# A nanobody against a Flavobacteriaceae amidase-domain protein

The target is an N-acetylmuramoyl-L-alanine amidase domain-containing protein from Flavobacteriaceae.

Target sequence: MKEIDYLIIHSTDTSEAKDFGKDVIIKKHTQTKRNNGLGFNRPGFDYLIPFDGSLQVIINEDNPTQTDVWGISKGVESLTGIAKNIAYVGGRTLKEAWDKDTRTDAQKQALETIVKFYVLRFPNIVIMGFNEVPTKIAEDSPAFSVSDWLVSIGIPKKNIYKKPQEKV

Starting nanobody, numbered sequentially along the chain: EVQLVESGGGVVQPGGSLRLSCAASGFELRLSTMYWYRQAAGIERELIAAIYTLGDTSYVDSVKGRFTISRDNSENTMYLQMNSLRAEDTGLYYCATRLRDSRGRVVKYWGQGTLVTVSS

Structure prediction before any mutation:
Amino acid sequence: MKEIDYLIIHSTDTSEAKDFGKDVIIKKHTQTKRNNGLGFNRPGFDYLIPFDGSLQVIINEDNPTQTDVWGISKGVESLTGIAKNIAYVGGRTLKEAWDKDTRTDAQKQALETIVKFYVLRFPNIVIMGFNEVPTKIAEDSPAFSVSDWLVSIGIPKKNIYKKPQEKV
Amino acid sequence: EVQLVESGGGVVQPGGSLRLSCAASGFELRLSTMYWYRQAAGIERELIAAIYTLGDTSYVDSVKGRFTISRDNSENTMYLQMNSLRAEDTGLYYCATRLRDSRGRVVKYWGQGTLVTVSS
Repeated sequence: MKEIDYLIIHSTDTSEAKDFGKDVIIKKHTQTKRNNGLGFNRPGFDYLIPFDGSLQVIINEDNPTQTDVWGISKGVESLTGIAKNIAYVGGRTLKEAWDKDTRTDAQKQALETIVKFYVLRFPNIVIMGFNEVPTKIAEDSPAFSVSDWLVSIGIPKKNIYKKPQEKV
Repeated sequence: EVQLVESGGGVVQPGGSLRLSCAASGFELRLSTMYWYRQAAGIERELIAAIYTLGDTSYVDSVKGRFTISRDNSENTMYLQMNSLRAEDTGLYYCATRLRDSRGRVVKYWGQGTLVTVSS
């Protein structure tokens, strides 16, 4: 298996009141633009974590995620390599549609477990939130600071994405 | 270059309907959360509706049940169907989104707005 270069953490950018499973993701991501889907040639997440913290596998390890589905390679700084994309269900308030860290305790535990597994399996992996990816697309997901969270759970600094210094 | 262009505003009687459009260019609107805001005279812009990348929608209470946000991903266009219009719905209507610019900063992009006037 090729090295996994990035683990990218998303929310589904959906209401904290609505739980769902991987079939919703598969449908919405791969339906054509004409049918108001995202028109991807494959789902954009490899894993989904519903409210109960269960891990639903959308793409197994034999089918590596293309980094270009989310435009990762098209940003200000080209991020190239193999990425795994993991999403927790949620990320929006029920009212007013604001972004919010809606992770349940079970989702937090599942994400921590998976992150730590990937760091052990791939010692050079870089872990980042989708809102830290230097692309043009939507910024709110996963609706929390992944770098601050990774520090809080003891992930080594070398595995935490560091944004380039912003210029004014 | 990111651009949002609203259209479809006009003058309508109370109880009437209008459909606003927001044509997007320079990005794929299906990959971004899209918003409608409105601004009445003397008031700050207020968020009224949002549509998320998976197609879910949210509304403020004052428009819920009367307004419907939607999009056509093949035309890169978002819509706001406004039914049962009231005088208090009068104002400039803006579409908006947030994108990362070439320096990596999150920037809110706005259209120029389209005027809706509800009067007898």

All structures and effects on binding described here are computed predictions, not laboratory measurements.

## The target's Ser15 loop and Phe40 patch

Q: What follows from the binder substitutions Ser32 to Leu (CDR1), Asp56 to Gln (CDR2) and Arg103 to Tyr (CDR3)?

A: Predicted binding is about unchanged, so the starting design remains the reference, the best so far on which each step builds. Leu32 meets target Ile137, Tyr103 meets target Lys167, and Gln56 hydrogen-bonds to target Ser15's backbone. Binder Leu54 loses its backbone bond to target Lys28, perhaps offsetting these gains.

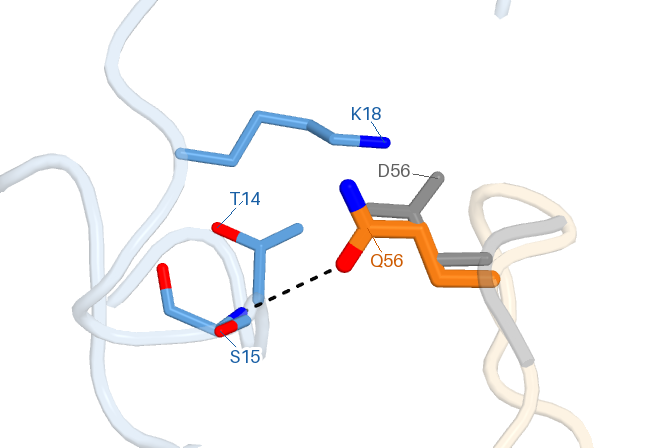
Asp56 to Gln, old side chain gray and new orange, with target Thr14, Ser15 and Lys18 in blue. Only one of the repeated predictions is pictured each time, with dashes for its possible hydrogen bonds; only those that persist from model to model count as bonds in the text.

Q: What about Leu31 to Phe and Tyr35 to Lys in CDR1, with Leu99 to Arg in CDR3?

A: This step is predicted to improve binding, and all three substitutions enter the reference. Like the leucine, Phe31 lies against target Phe40 and Ile137, a hydrophobic patch that may suit a larger ring. Arg99 rests on target Lys136, which Leu99 only grazed, while Lys35 finds no stable partner. Binder Glu28 also gains a salt bridge to target Lys33. No single substitution can take the credit.

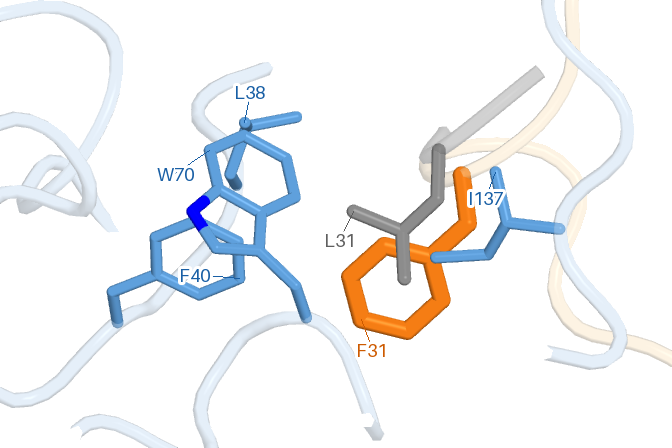
Leu31 to Phe among target Leu38, Phe40, Trp70 and Ile137.

## The target's Lys136 loop and its surroundings

Q: How do Ser58 to Asn in CDR2, with Arg100 to Lys and Arg103 to Ser in CDR3, fare?

A: The variant is less likely to bind, by the model. Arg100 runs along target Pro134 to Lys136 and bonds to the backbone at Asn131 and Lys136. The shorter lysine keeps only target Ala138 and adds a bond to Val133's backbone, suggesting that charge alone is insufficient. Position 58 trades target Ala97 for Leu94, and Ser103 holds nothing steadily.

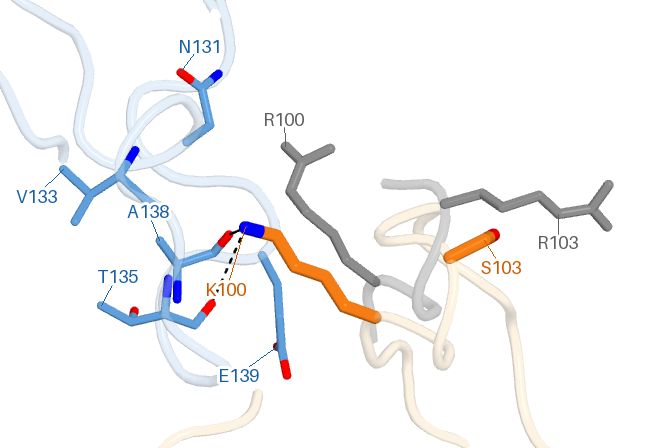
Arg100 to Lys and Arg103 to Ser with target Asn131, Val133 and Ala138, the old binder laid onto the new pose.

Q: And Glu28 to Asp in CDR1, with the reversions Lys35 to Tyr and Arg99 to Leu?

A: They are predicted to impair binding greatly, leaving no reliable placement from which to read new contacts. The shorter aspartate may miss the salt bridge to target Lys33, and leucine may give up Arg99's contact with target Lys136.

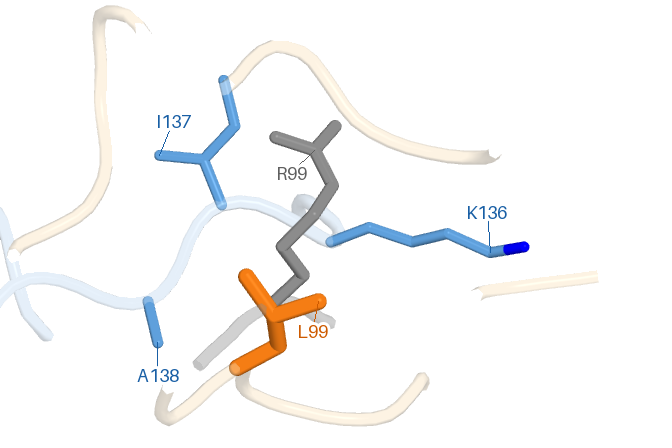
Arg99 to Leu beside target Lys136, Ile137 and Ala138.

Q: What happens with Asp56 to His and Tyr59 to Glu in CDR2, plus Arg103 to Met?

A: By the model, binding becomes far less likely, and the binder's position is uncertain. In the reference, Asp56 forms a salt bridge with target Lys18 and bonds to Ser15's backbone. A mostly neutral histidine would probably forfeit that charge pairing. The other two replaced residues only brush the target.

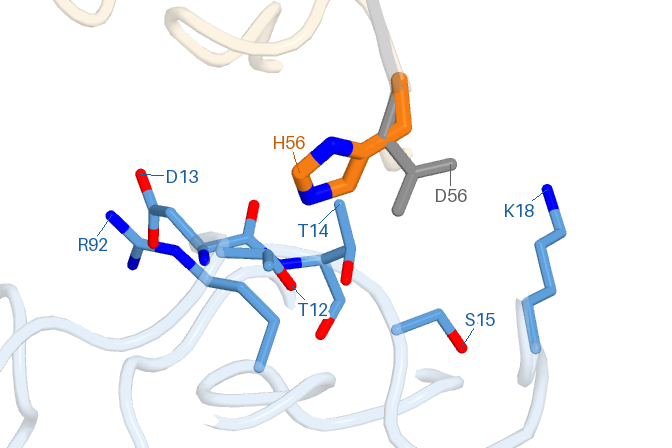
Asp56 to His, laid onto the reference pose, near target Ser15 and Lys18.

Q: What do Thr53 to Arg in CDR2, with Arg98 to Val and Arg100 to Tyr in CDR3, do?

A: Predicted binding is severely impaired, with no dependable complex. Valine cannot reproduce Arg98's salt bridge to target Asp140, and tyrosine may not follow the target's Lys136 loop as Arg100 does. Thr53 had little contact to lose.

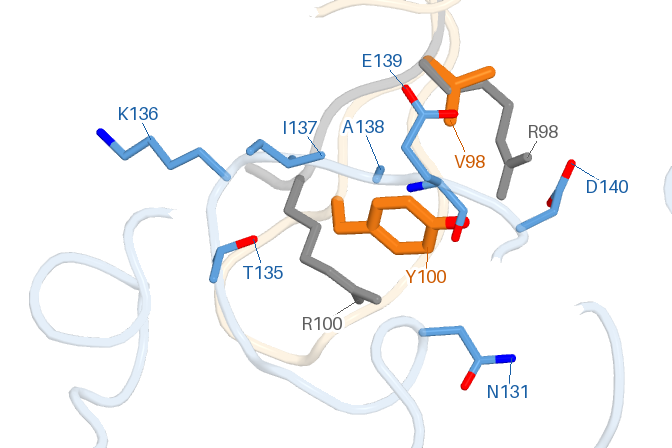
Arg100 to Tyr and Arg98 to Val, overlaid on the reference pose, with target Asn131, Lys136 and Asp140.

Q: How about Thr33 to His (CDR1), Ser58 to Phe and Gly104 to Arg (CDR3)?

A: The model finds this design much less likely to bind and cannot place it confidently. Thr33 hydrogen-bonds to target Glu139, Ser58 lies against target Ala97, and Gly104 skims the surface. All three grow, so crowding is plausible.

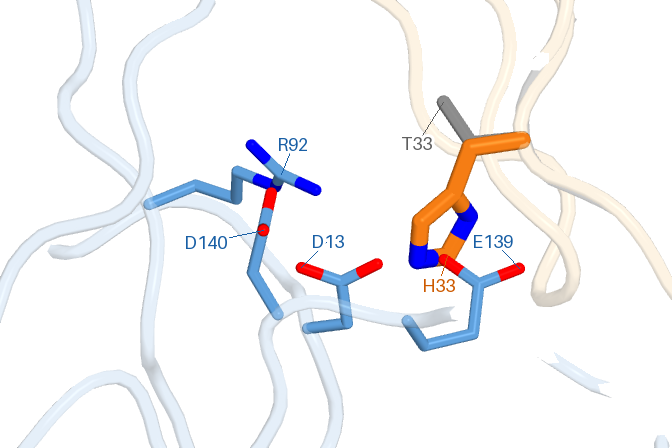
Thr33 to His, laid onto the reference pose, near target Arg92 and Glu139.

Q: What comes of Tyr52 to Arg in CDR2, with Arg100 to Lys and Arg103 to Gly?

A: The step is predicted to impair binding sharply, and no clear arrangement emerges. Tyr52 rests against target Arg92, so an arginine there could bring like charges together. Arg100's backbone bonding is again at risk.

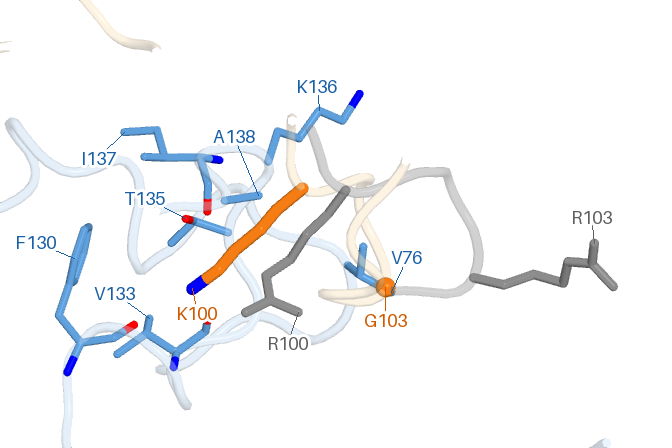
Arg100 to Lys and Arg103 to Gly, overlaid on the reference pose, with target Val76, Val133 and Lys136.

## Around target Arg92

Q: What is the effect of Thr33 to Ser, Tyr52 to Trp and Thr53 to Lys?

A: Binding is less likely, by the model. Trp52 keeps contact with target Arg92 and Lys53 gains a salt bridge to target Glu139, but Ser33 loses threonine's hydrogen bonds to that glutamate. The loss may outweigh the new charge pair.

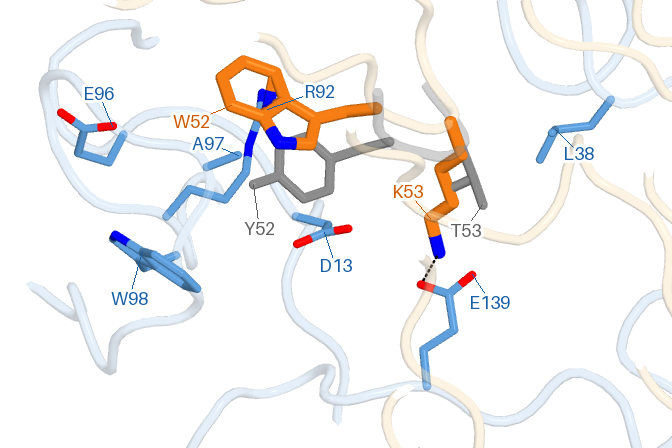
Tyr52 to Trp and Thr53 to Lys near target Arg92 and Glu139.

Q: And Lys35 to Tyr and Tyr52 to Leu, with Asp101 to Asn in CDR3?

A: Together they are predicted to improve binding and are carried forward into the reference. The binder shifts. Where lysine was idle, Tyr35 hydrogen-bonds to target Arg92 and Ala97's backbone and leans on Trp98. Leu52 touches target Thr14 as well as Arg92, its smaller size perhaps making room, while Asn101 has no lasting partner.

Binder Thr33 switches from target Glu139 to Arg92, and binder Phe31 reaches target Trp70. Binder Glu28's salt bridge and Arg100's bond to target Lys136 disappear.

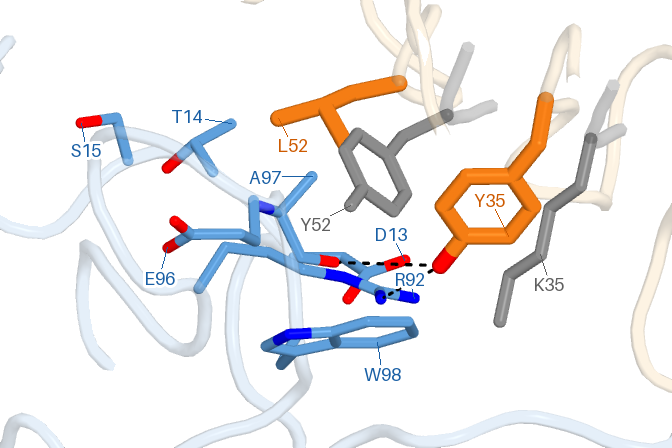
Tyr52 to Leu and Lys35 to Tyr with target Thr14, Arg92, Ala97 and Trp98.

Q: How do Thr33 to Tyr, Leu52 to Ile and, in CDR3, Lys108 to Phe compare?

A: By the model, this variant is far less likely to bind, and its placement is unresolved. Thr33 and Leu52 both adjoin target Arg92, where a bulky ring or altered branching may not fit. Lys108 only grazed target Trp98.

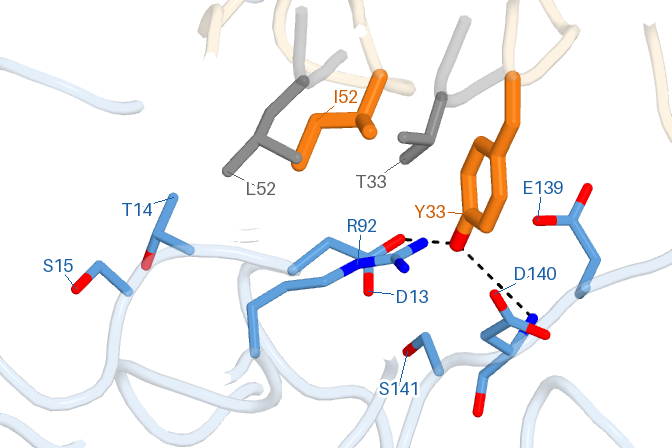
Thr33 to Tyr and Leu52 to Ile near target Thr14, Arg92 and Glu139.

Q: What about Phe31 to Leu, Leu52 to Arg and Ser58 to Thr?

A: A large impairment of binding is predicted, without a trustworthy structure. Leucine offers target Phe40 and Trp70 less surface, Arg52 may repel target Arg92, and threonine could disturb Ser58's bond to target Lys95's backbone.

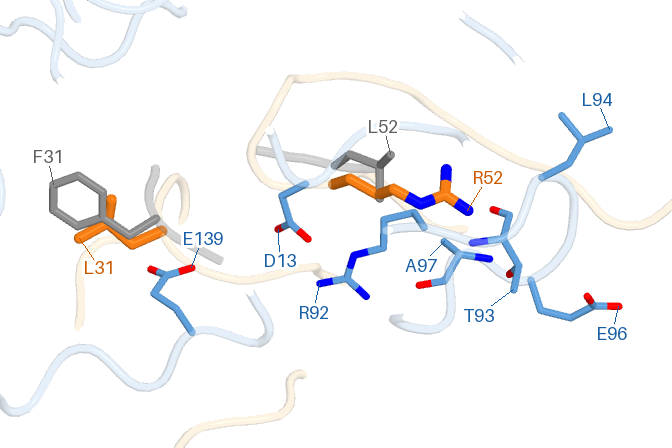
Leu52 to Arg and Phe31 to Leu, laid onto the reference pose, with target Asp13, Arg92 and Glu139.

## CDR2 beside target Thr14 and Lys95

Q: What follows from Leu54 to Gly in CDR2, with Arg99 to Asn and Arg100 to Gly?

A: The model makes binding much less likely and settles on no position. Glycine removes the side chain that Leu54 lays against target Thr14, and the glycines may loosen both loops. Arg99's bond to target Lys136's backbone could also go.

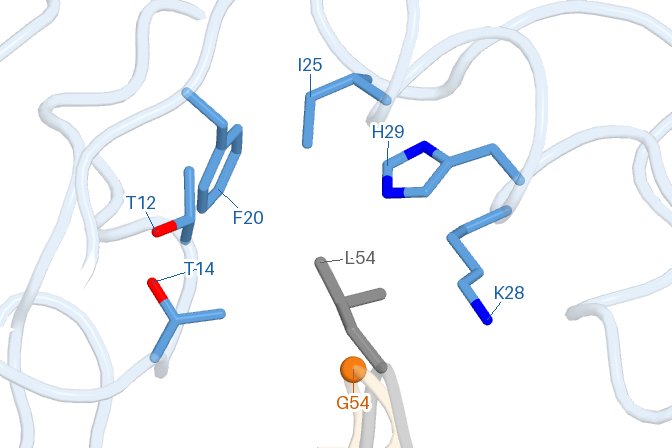
Leu54 to Gly, overlaid on the reference pose, near target Thr14, Phe20 and Lys28.

Q: What do Leu52 to Arg, Ser58 to Thr and Arg100 to Lys bring?

A: They are predicted to impair binding heavily, leaving the geometry uncertain even with binder Phe31 retained. Replacing leucine's packing with a positive charge beside target Arg92 is again a suspect, though never tested alone.

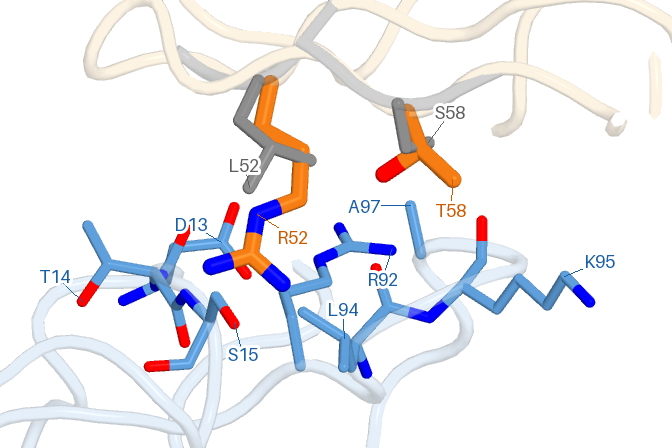
Leu52 to Arg and Ser58 to Thr, laid onto the reference pose, with target Thr14, Arg92 and Lys95.

Q: And Tyr35 to Ser, Leu54 to Glu and Ser58 to Thr?

A: This design is far less likely to bind, by the model, and lacks a convincing fit. Serine is probably too short to replace Tyr35 at target Arg92, Ala97 and Trp98. Glu54 puts charge where leucine met target Thr14, and Thr58 adds bulk near target Lys95.

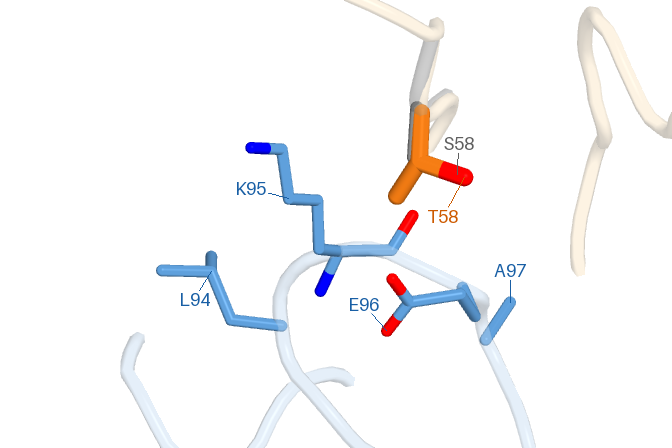
Ser58 to Thr, overlaid on the reference pose, beside target Leu94 through Ala97.

Q: What happens with Thr33 to Asp, Leu54 to Lys and Arg100 to Gln?

A: Predicted binding is strongly impaired, with no reliable complex. Charge pairing does not explain this: Asp33 could attract target Arg92, and Gln100 removes a positive charge near target Lys163. The close packing of Thr33 and Leu54 may matter more.

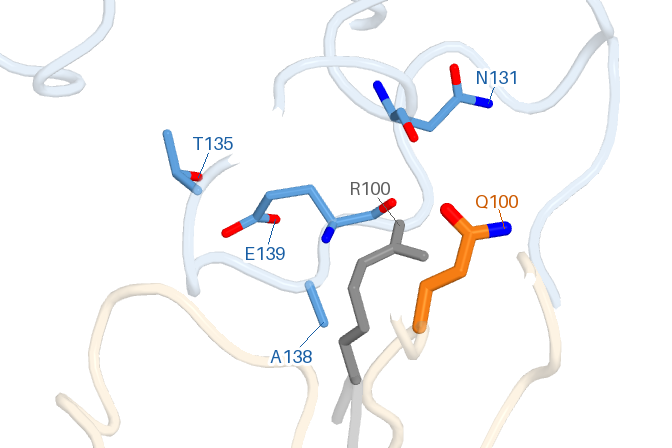
Arg100 to Gln, laid onto the reference pose, near target Asn131, Thr135 and Ala138.

## The whole interface

The best design carries Leu31 to Phe, Tyr52 to Leu, Leu99 to Arg and Asp101 to Asn. By the model it is far more likely to bind than the start, with moderate confidence in its interface.

Final nanobody: EVQLVESGGGVVQPGGSLRLSCAASGFELRFSTMYWYRQAAGIERELIAAILTLGDTSYVDSVKGRFTISRDNSENTMYLQMNSLRAEDTGLYYCATRRRNSRGRVVKYWGQGTLVTVSS

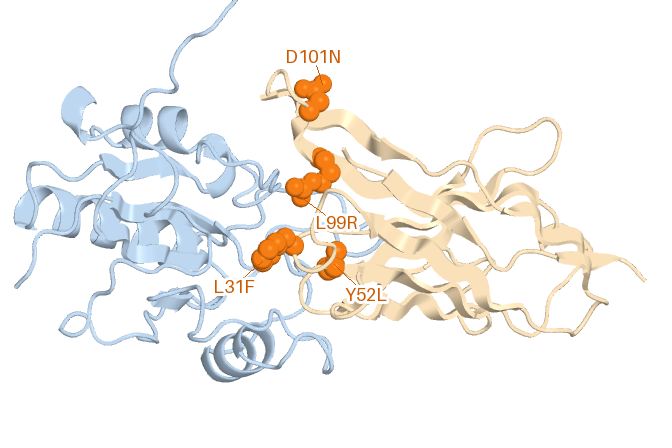
The final complex, target pale blue and binder pale orange, with side chains that differ from the start as orange spheres.

The predictions favor a binder that surrounds target Arg92 with uncharged residues: a small, hydrogen-bonding Thr33, an aromatic Tyr35 and a compact, hydrophobic Leu52. They also favor aromatic Phe31 against target Phe40 and Trp70, nonpolar Leu54 on target Thr14, acidic Asp56 facing target Lys18, and small Ser58 at target Lys95's backbone. In CDR3, long, basic Arg98 and Arg99 reach target Asp99 and Lys136's backbone, respectively. Binder Arg30 and framework residues Arg71, Asn73 and Ser74, never varied, hold the target loop from Lys33 to Leu38.

Because substitutions come in groups, individual warnings are inferences. The predictions disfavor binders with arginine at 52, rings at 33, glycine or charge at 54, larger residues at 58, or replacements for Arg100.